# Reading a minibinder interface on ADP-ribose pyrophosphatase

The target is ADP-ribose pyrophosphatase from Alphaproteobacteria, possibly one domain of the full protein. The binder is a helical miniprotein of 70 residues. All structures and outcomes here come from a structural model, so they are plausible predictions that no experiment has checked.

Target sequence: MATITRQTLVYDNWYRFYRLELTMADGALAERHLLDNGSAVAVLPYDLERRCVLLISQPRAAVIAAGEPPLLETIAGMLESAAPDDQVRQEALEEAGLRLGALVPVASVWSMPSVSTERVHLYLAEYRAGDRIGPGGGAEGEHEHIQTHEISFDRLREMVAEGELRDAHSLVLAQALLMRLAG

Starting binder: MRTREEVLQMIADAKQAIKDAIREYKEAMKKAKGDEDRKEIEEDNASVLKSLKIYLAKLQELLKKVEAAQ

The predicted pose of the binder on its target:
């Protein structure tokens, strides 16, 4: 069984980044890296009456650095001290001004197990037009760069089929939703 | 930066959403099919109200900051 036999903290700020030494079962040494950034929640809200989903876009440093246009993403946020269900409802209110209906847990996934401890709790949740109870963008406007996009189920199906959803969590949740709608 | 008027409107909307959630909870409980269904409805409603109350509290604190900056 491999074990971590040395852990060196090489960056400690908003994220913690480590260099690791592993000792393999046969005694061999291996170097690995670890980003310890905590866990998160994400939700794809859907409206059965109007047959649409709510996605967001925002500036992402990594996407900008790669020279690519903004992605369509799910509402998401870091999991702090609250239970995942509570956190995801809070994120929807703050980012999109959206009150969610019943939450449907879909999965808890590792985002990038090659380097990160992050797990993301993925949800579907119903909403109705009247559930847009605020402007989004955070209580103090701290999320004012987030834009919301209501996308029809038909357009979502096309985006999935054509590989146009390029955020992993959005793709997983869109597929989960579309499978439920086909049943 | 939000104005006092904007924050007051956001507070009013959050309070209305709380009232709506309570009304919807009562309606769902009338249609509930057994104890397991009732428990699920209660747990969902508790989470909904908790998130709305936290949001409302943040807005009320923001109102104090906006009024103090006058």
């Amino acid at each position: 069984m491999a074990t971590i036999t040395r852990q060196t903290l090489v960056y400690d700020n908003w994220y913690r980044f480590y260099r690791l030494e592993l000792t393999m079962a046969d005694g061999a040494l291996a170097e690995r890296h670890l980003l310890d950034n905590g866990s998160a929640v994400a939700v794809l809200p859907y409206d059965l009456e109007r047959r649409c989903v709510l996605l967001i876009s925002q500036p992402r440093a990594a996407v900008i650095a790669a020279g690519e246009p903004p992605l369509l993403e799910t509402i998401a946020g870091m999991l702090e001290s609250a239970a995942p269900d509570d956190q995801v409802r809070q994120e929807a209110l703050e980012e999109a001004g959206l009150r969610l209906g019943a939450l449907v847990p879909v999965a808890s996934v590792w985002s990038m197990p090659s380097v990160s401890t992050e797990r993301v709790h993925l949800y579907l949740a119903e909403y109705r037009a009247g559930d847009r109870i605020g402007p989004g963008g955070g209580a103090e406007g701290e999320h004012e760069h987030i834009q919301t996009h209501e996308i029809s189920f038909d357009r979502l199906r096309e985006m999935v089929a054509e590989g146009e959803l390029r955020d992993a969590h959005s793709l997983v949740l869109a597929q989960a939703l579309l499978m439920r709608l086909a049943g | 930066m939000r104005t006092r008027e904007e924050v007051l409107q956001m507070i009013a909307d959050a309070k209305q959403a709380i009232k709506d959630a309570i009304r919807e909870y009562k309606e769902a409980m009338k249609k509930a099919k057994g104890d397991e269904d009732r428990k699920e409805i209660e747990e969902d409603n508790a989470s909904v109200l908790k998130s709305l109350k936290i949001y409302l509290a943040k807005l009320q604190e923001l109102l104090k900051k906006v009024e103090a900056a006058q």

The site on the target combines a helical stretch, including D86, R89, Q90, L93 and E94, with loops carrying R99, A102, I133, P135, G136 and E140. The binder's second helix lies against the helical stretch, while its first helix and N-terminal loop meet the loops.

Every residue numbered above 70 belongs to the target, and all others mentioned belong to the binder. Each mutant is made from the current lead, the best design so far, and compared with it. The starting binder is the first lead.

## Y55→I

Is binding gained or reduced with Y55→I?

Prediction: Greatly reduced. Y55, on the second helix, packs against target L93. With isoleucine there, the model finds no reliable bound arrangement. A shorter, branched side chain probably cannot cover the same surface as the ring, despite being hydrophobic.

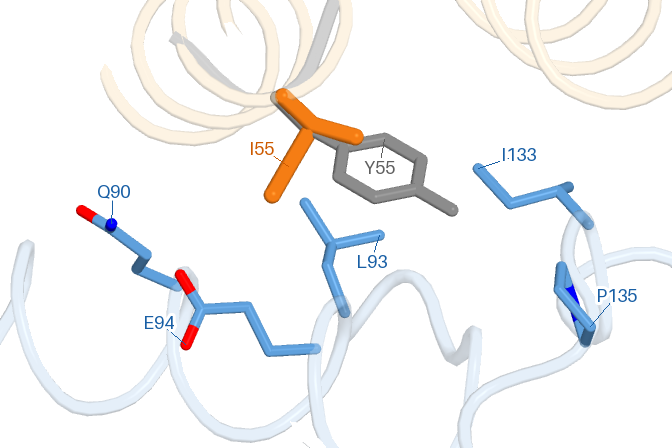
Y55→I near target Q90, L93 and E94, with the old side chain gray, the new one orange and target residues blue. Dashes in these pictures mark polar contacts in a single prediction; the description keeps to bonds found in a majority of the models.

## R2→K, D20→E and I54→T

Can the mutant with R2→K, D20→E and I54→T out-bind the current lead?

Prediction: No, it falls short. R2, in the N-terminal loop, hydrogen-bonds to the target backbone at G136, G138 and A139, whereas lysine holds only G136. Arginine's broad guanidinium group may span this loop better. E20 grazes R99 as D20 does, and T54 still packs on Q90. Other contacts also shift, so no single mutation can be blamed.

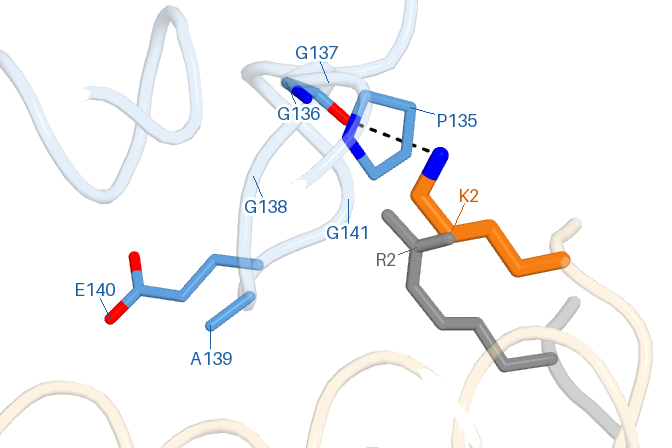
R2→K beside the target loop from P135 to G141.

## M10→F, A17→L and S47→T

If M10→F, A17→L and S47→T were the only differences from the current lead, would binding remain the same?

Prediction: No, it would drop sharply. In the lead, M10 and A17 on the first helix rest on target P135 and I133, and S47 on the second hydrogen-bonds to D86 and R89. The mutant has no dependable placement. All three replacements add bulk, so crowding is a possible cause.

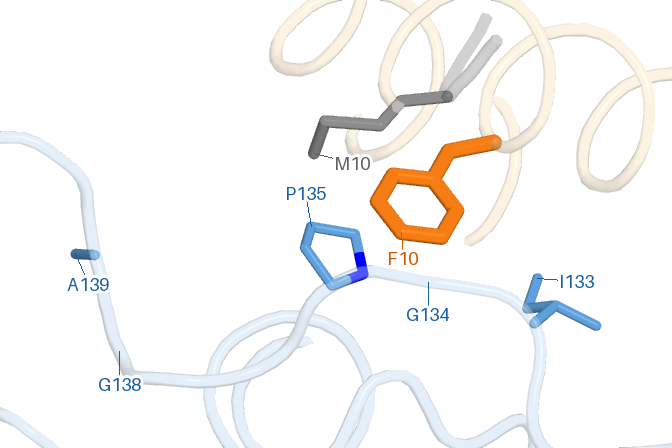
M10→F near target I133, G134 and P135.

## D13→N, S51→A and L62→F

Do D13→N, S51→A and L62→F bring a gain or a loss in binding?

Prediction: A gain. D13, on the first helix, only brushes target I133, but N13 hydrogen-bonds to its backbone, plausibly because an amide can donate a hydrogen bond where a carboxylate cannot. A51 keeps the packing on R89 with a residue that favors helices, and F62 keeps the packing on E140. Elsewhere, R2 gains contact with E140 and Y55 with A139, while V48 leaves R99. The credit cannot be divided, and all three mutations pass into the new lead.

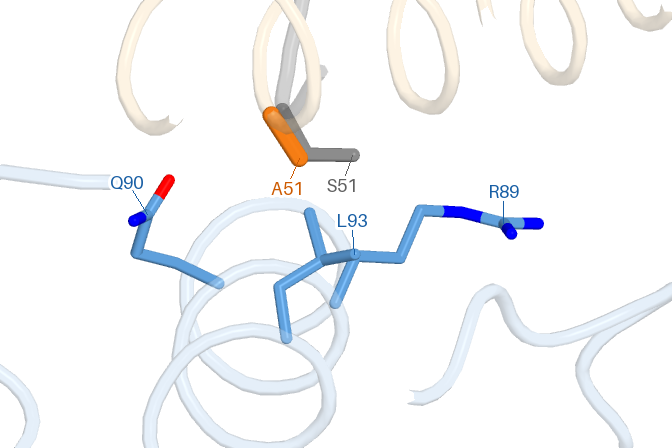
S51→A facing target R89, Q90 and L93.

## E24→Q, A51→F and L59→Y

Can the mutant with E24→Q, A51→F and L59→Y bind better than the current lead?

Prediction: No, it falls far short. In the lead, E24 forms salt bridges with target R99 and R128, A51 sits against R89, and L59 touches A139. The model cannot settle on a complex for the mutant. Losing the charge at 24 or forcing rings into the smaller spaces at 51 and 59 could each contribute.

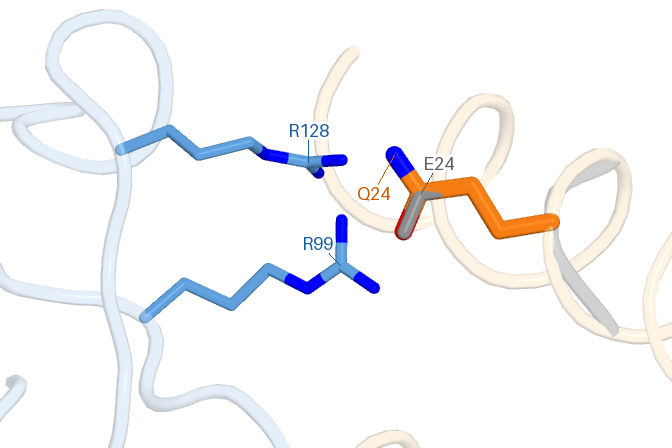
E24→Q near target R99 and R128, with the mutant laid onto the earlier design's pose.

## R2→E, A17→Y and A21→S

Would binding stay the same if only R2→E, A17→Y and A21→S were changed?

Prediction: No, it would decrease greatly, and no credible complex emerges. Glutamate cannot donate R2's hydrogen bonds to the target loop, and it brings a like charge toward E140. Tyrosine may be too large for A17's place against I133. A21 makes only marginal contact with R99 to begin with.

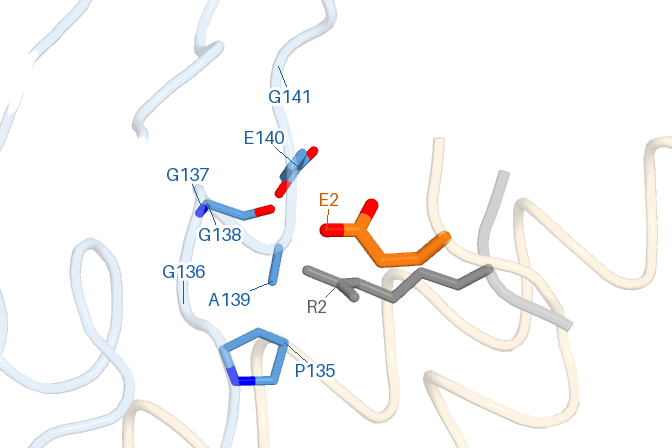
R2→E beside target residues P135 to G141.

## D20→A, I54→Y and Y55→H

Is binding gained or reduced with D20→A, I54→Y and Y55→H?

Prediction: Reduced by a wide margin. Position 20 still skims target R99, and position 54 still packs on Q90. Y55, however, covers L93, E94 and A139, while the smaller H55 reaches only L93. L59 also leaves A139, and R2 exchanges its bonds to G138 and A139 for a salt bridge with E140. This fits a need for a large ring at 55, though the other mutations may contribute.

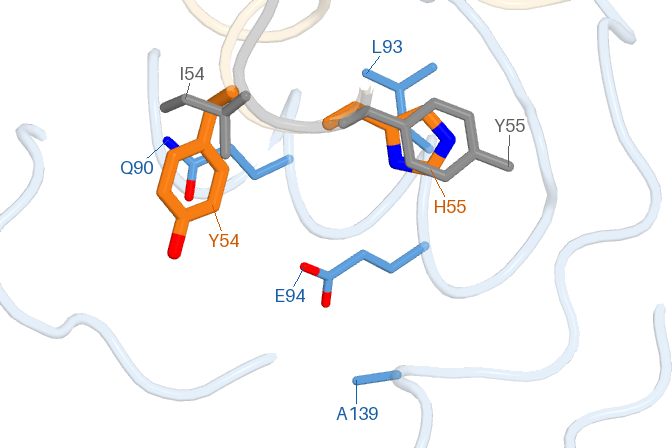
Y55→H and I54→Y near target Q90, L93, E94 and A139.

## L52→I

Can the L52→I mutant out-bind the current lead?

Prediction: No, it roughly ties. L52, midway along the second helix, packs on target L93, while isoleucine packs on R99 instead. One contact appears to make up for the other. The lead keeps leucine.

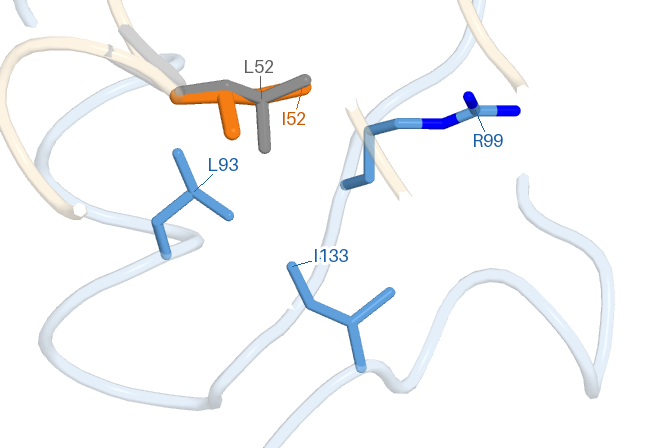
L52→I among target L93, R99 and I133.

## R2→K, N13→T and E24→D

If R2→K, N13→T and E24→D were the only differences from the current lead, would binding hold steady?

Prediction: No, it would fall steeply. K2 retains only the bond to target G136. T13 packs on I133 without the backbone hydrogen bond, and D24 has no lasting contact where E24 pairs with R99 and R128. The mutations look conservative, but these polar contacts seem to depend on reach and geometry as well as charge.

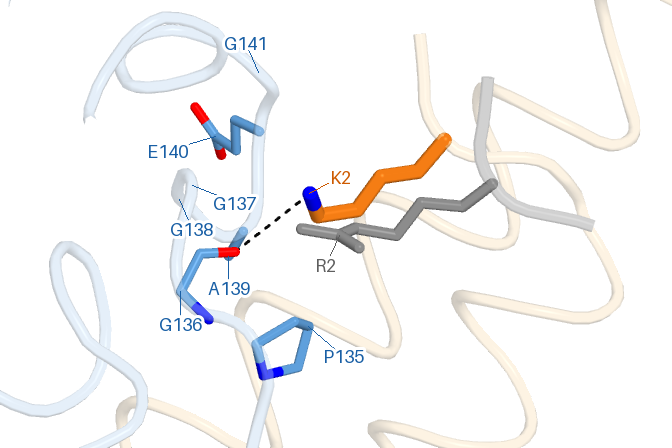
R2→K against the target loop around G136, G138 and A139.

## R2→W, K50→I and L52→M

Is binding strengthened or weakened by R2→W, K50→I and L52→M?

Prediction: Greatly weakened, with no trustworthy binding arrangement. Tryptophan lacks the charge and multiple donors that R2 offers the target loop, and isoleucine cannot form K50's salt bridge with D86. Methionine keeps position 52 hydrophobic, where leucine meets L93. The lost polar contacts are the likelier cause.

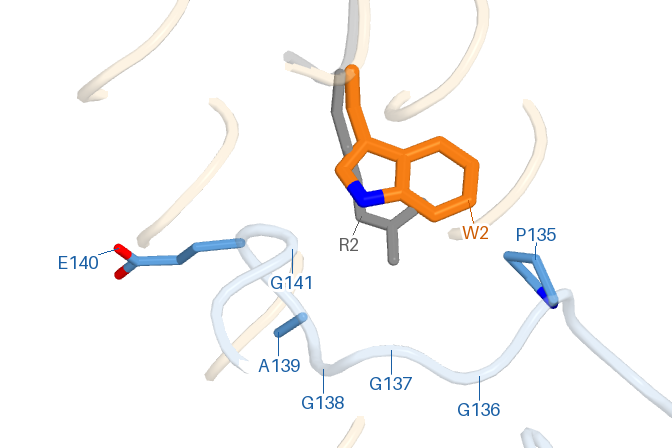
R2→W near target P135 to G141, with the mutant overlaid on the earlier design's pose.

## K65→V

Can the K65→V mutant bind more tightly than the current lead?

Prediction: No, it falls short. K65, near the end of the second helix, forms a salt bridge with target E140. Valine is short and uncharged and makes no stable contact with the target. As this is the only mutation, the lysine's reach and charge probably matter here.

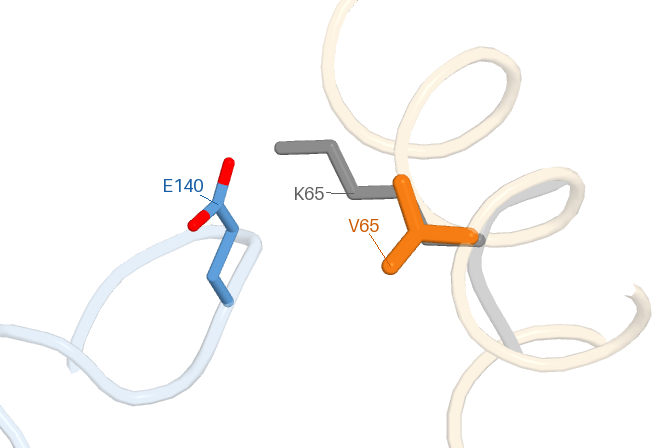
K65→V near target E140.

## V48→E

If V48→E were the only difference from the current lead, would binding remain the same?

Prediction: No, it would increase. V48, on the second helix, packs on target R89. Glutamate preserves that packing and adds a salt bridge with R99, while D44 gains contact with A102 and A51 with Q90. An acidic side chain seems well suited to lying between these arginines. E48 joins the lead.

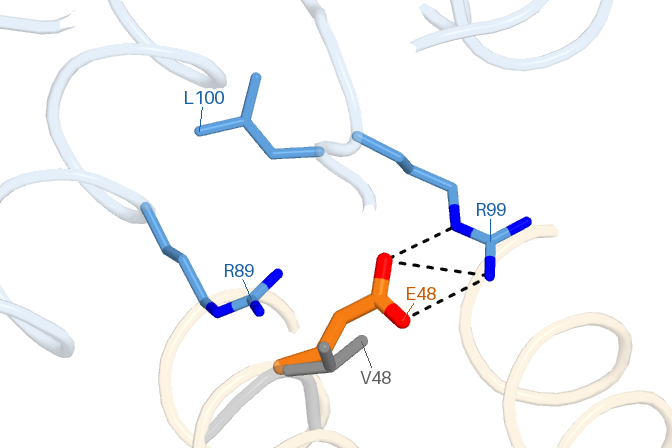
V48→E near target R89, R99 and L100.

## I54→K

Is binding gained or reduced with I54→K?

Prediction: Neither; it is essentially unchanged. In this lead, I54 has only slight contact with target Q90. The longer lysine packs on it, but A51 loses its own contact there. The exchange appears even, and the lead keeps isoleucine.

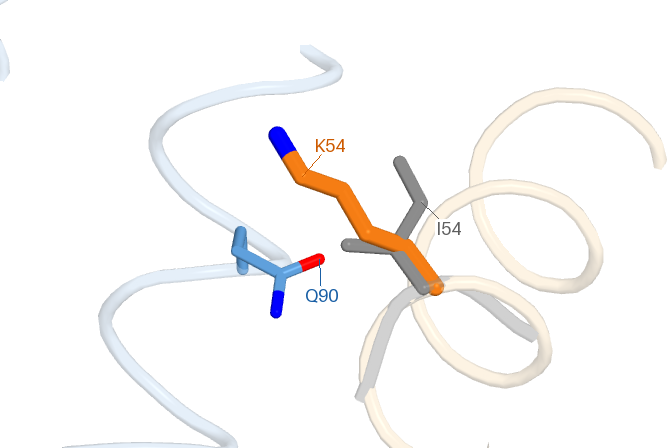
I54→K next to target Q90.

## S47→G, E48→Y and A51→S

Can the mutant with S47→G, E48→Y and A51→S out-bind the current lead?

Prediction: No, it trails far behind. Glycine removes S47's hydrogen bonds to target D86 and R89 and may loosen the helix. Y48 packs on R99 but gives up the salt bridge and the packing on R89. S51 touches R89 and Q90 just as alanine does. N13 also loses its bond to I133, and D44 leaves A102. The polar losses offer the likeliest explanation.

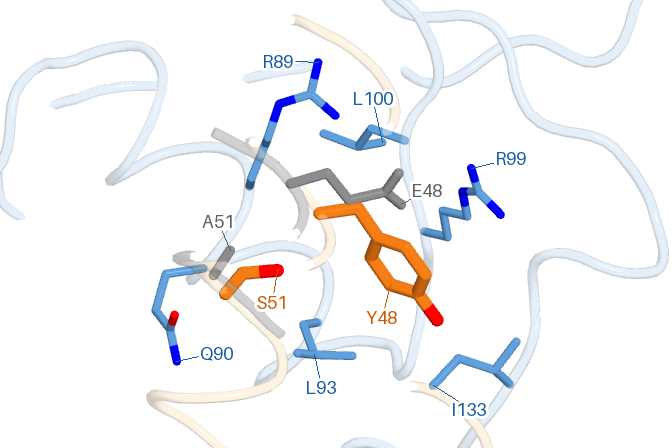
A51→S and E48→Y near target R89, Q90, L93 and R99.

## A21→E, L52→M and K58→N

Would binding be unchanged with A21→E, L52→M and K58→N as the only differences?

Prediction: No, it would decrease. E21 turns a faint contact with target R99 into a salt bridge, but E48 switches its own bridge from R99 to R89. M52 packs on R99 as well as L93. N58 loses the lysine's salt bridge with E94, and N13 loses its bond to I133. These losses seem to outweigh the new contacts.

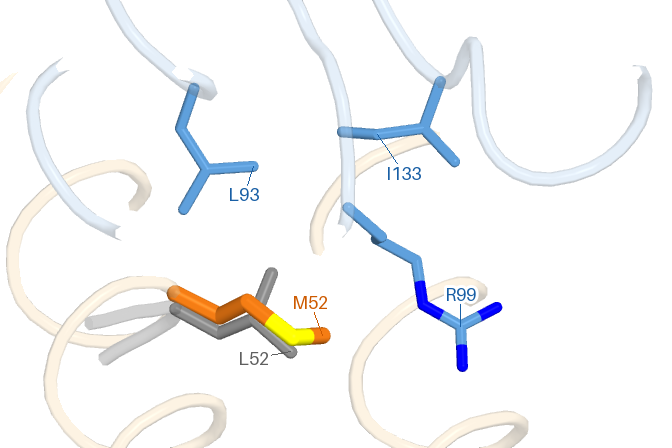
L52→M among target L93, R99 and I133.

## R2→A, M10→D and A51→R

Is binding gained or reduced with R2→A, M10→D and A51→R?

Prediction: Heavily reduced. A2 has no lasting hold on the target loop, and D10 only grazes P135, where methionine packs. R51 forms a salt bridge with D86 but places its positive charge close to R89. The binder shifts on the target, losing N13's bond to I133 and D44's contacts with R89 and A102. New packing elsewhere apparently fails to compensate.

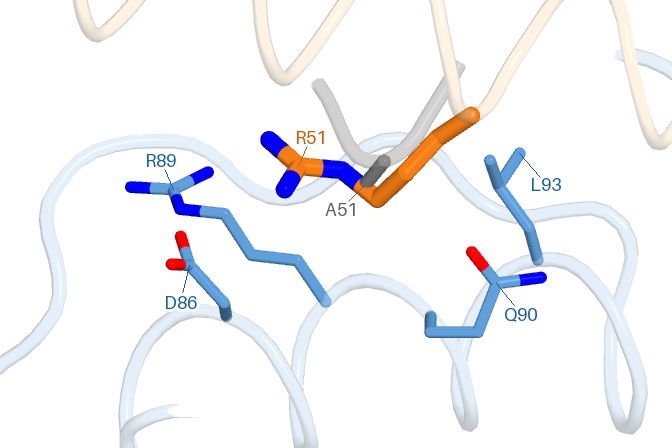
A51→R near target D86, R89, Q90 and L93.

## Y55→W

Can the Y55→W mutant out-bind the current lead?

Prediction: No, it about ties. Tryptophan keeps tyrosine's packing on target L93 and E94 and extends to G138 and A139, though the added contact brings no clear benefit. Together with the isoleucine and histidine mutants, this suggests that a large aromatic ring is what matters. The lead keeps tyrosine.

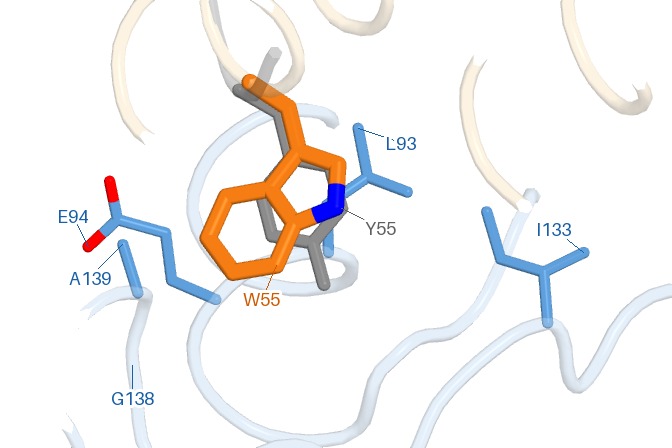
Y55→W near target L93, E94, G138 and A139.

## The final design

The best design carries D13→N, V48→E, S51→A and L62→F. It is predicted to bind far better than the starting binder, and its interface is modelled with confidence.

Final binder: MRTREEVLQMIANAKQAIKDAIREYKEAMKKAKGDEDRKEIEEDNASELKALKIYLAKLQEFLKKVEAAQ

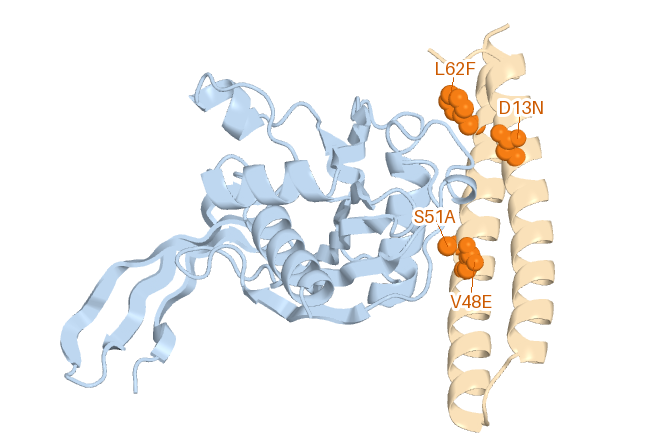
The final complex, with the target pale blue, the binder pale orange and the side chains that differ from the start as orange spheres.

## What this target wants from a binder

The predictions favor a large aromatic residue at binder position 55, over target L93 and E94, surrounded by well-matched charges. Single mutations give the firmest support: tyrosine or tryptophan at 55, glutamate at 48 facing R89 and R99, and lysine at 65, although its salt bridge with E140 is not evident in the final model. Position 52 accepts leucine or isoleucine, and 54 accepts isoleucine or lysine.

Less directly, the combined mutants favor arginine at 2 for the G136 to E140 loop, asparagine at 13 for the I133 backbone, glutamate at 24 for R99, and serine at 47 for D86 and R89. Lysines at 50 and 58 pair with D86 and E94, and D44 pairs with R89. Methionine at 10 and phenylalanine at 62 supply packing on P135 and E140, while alanines at 17 and 51 appear to suit tight spaces.

The predictions argue against shrinking the ring at 55, adding bulk at 17 or 51, placing positive charge beside R89, and shortening or neutralizing the side chains that form salt bridges.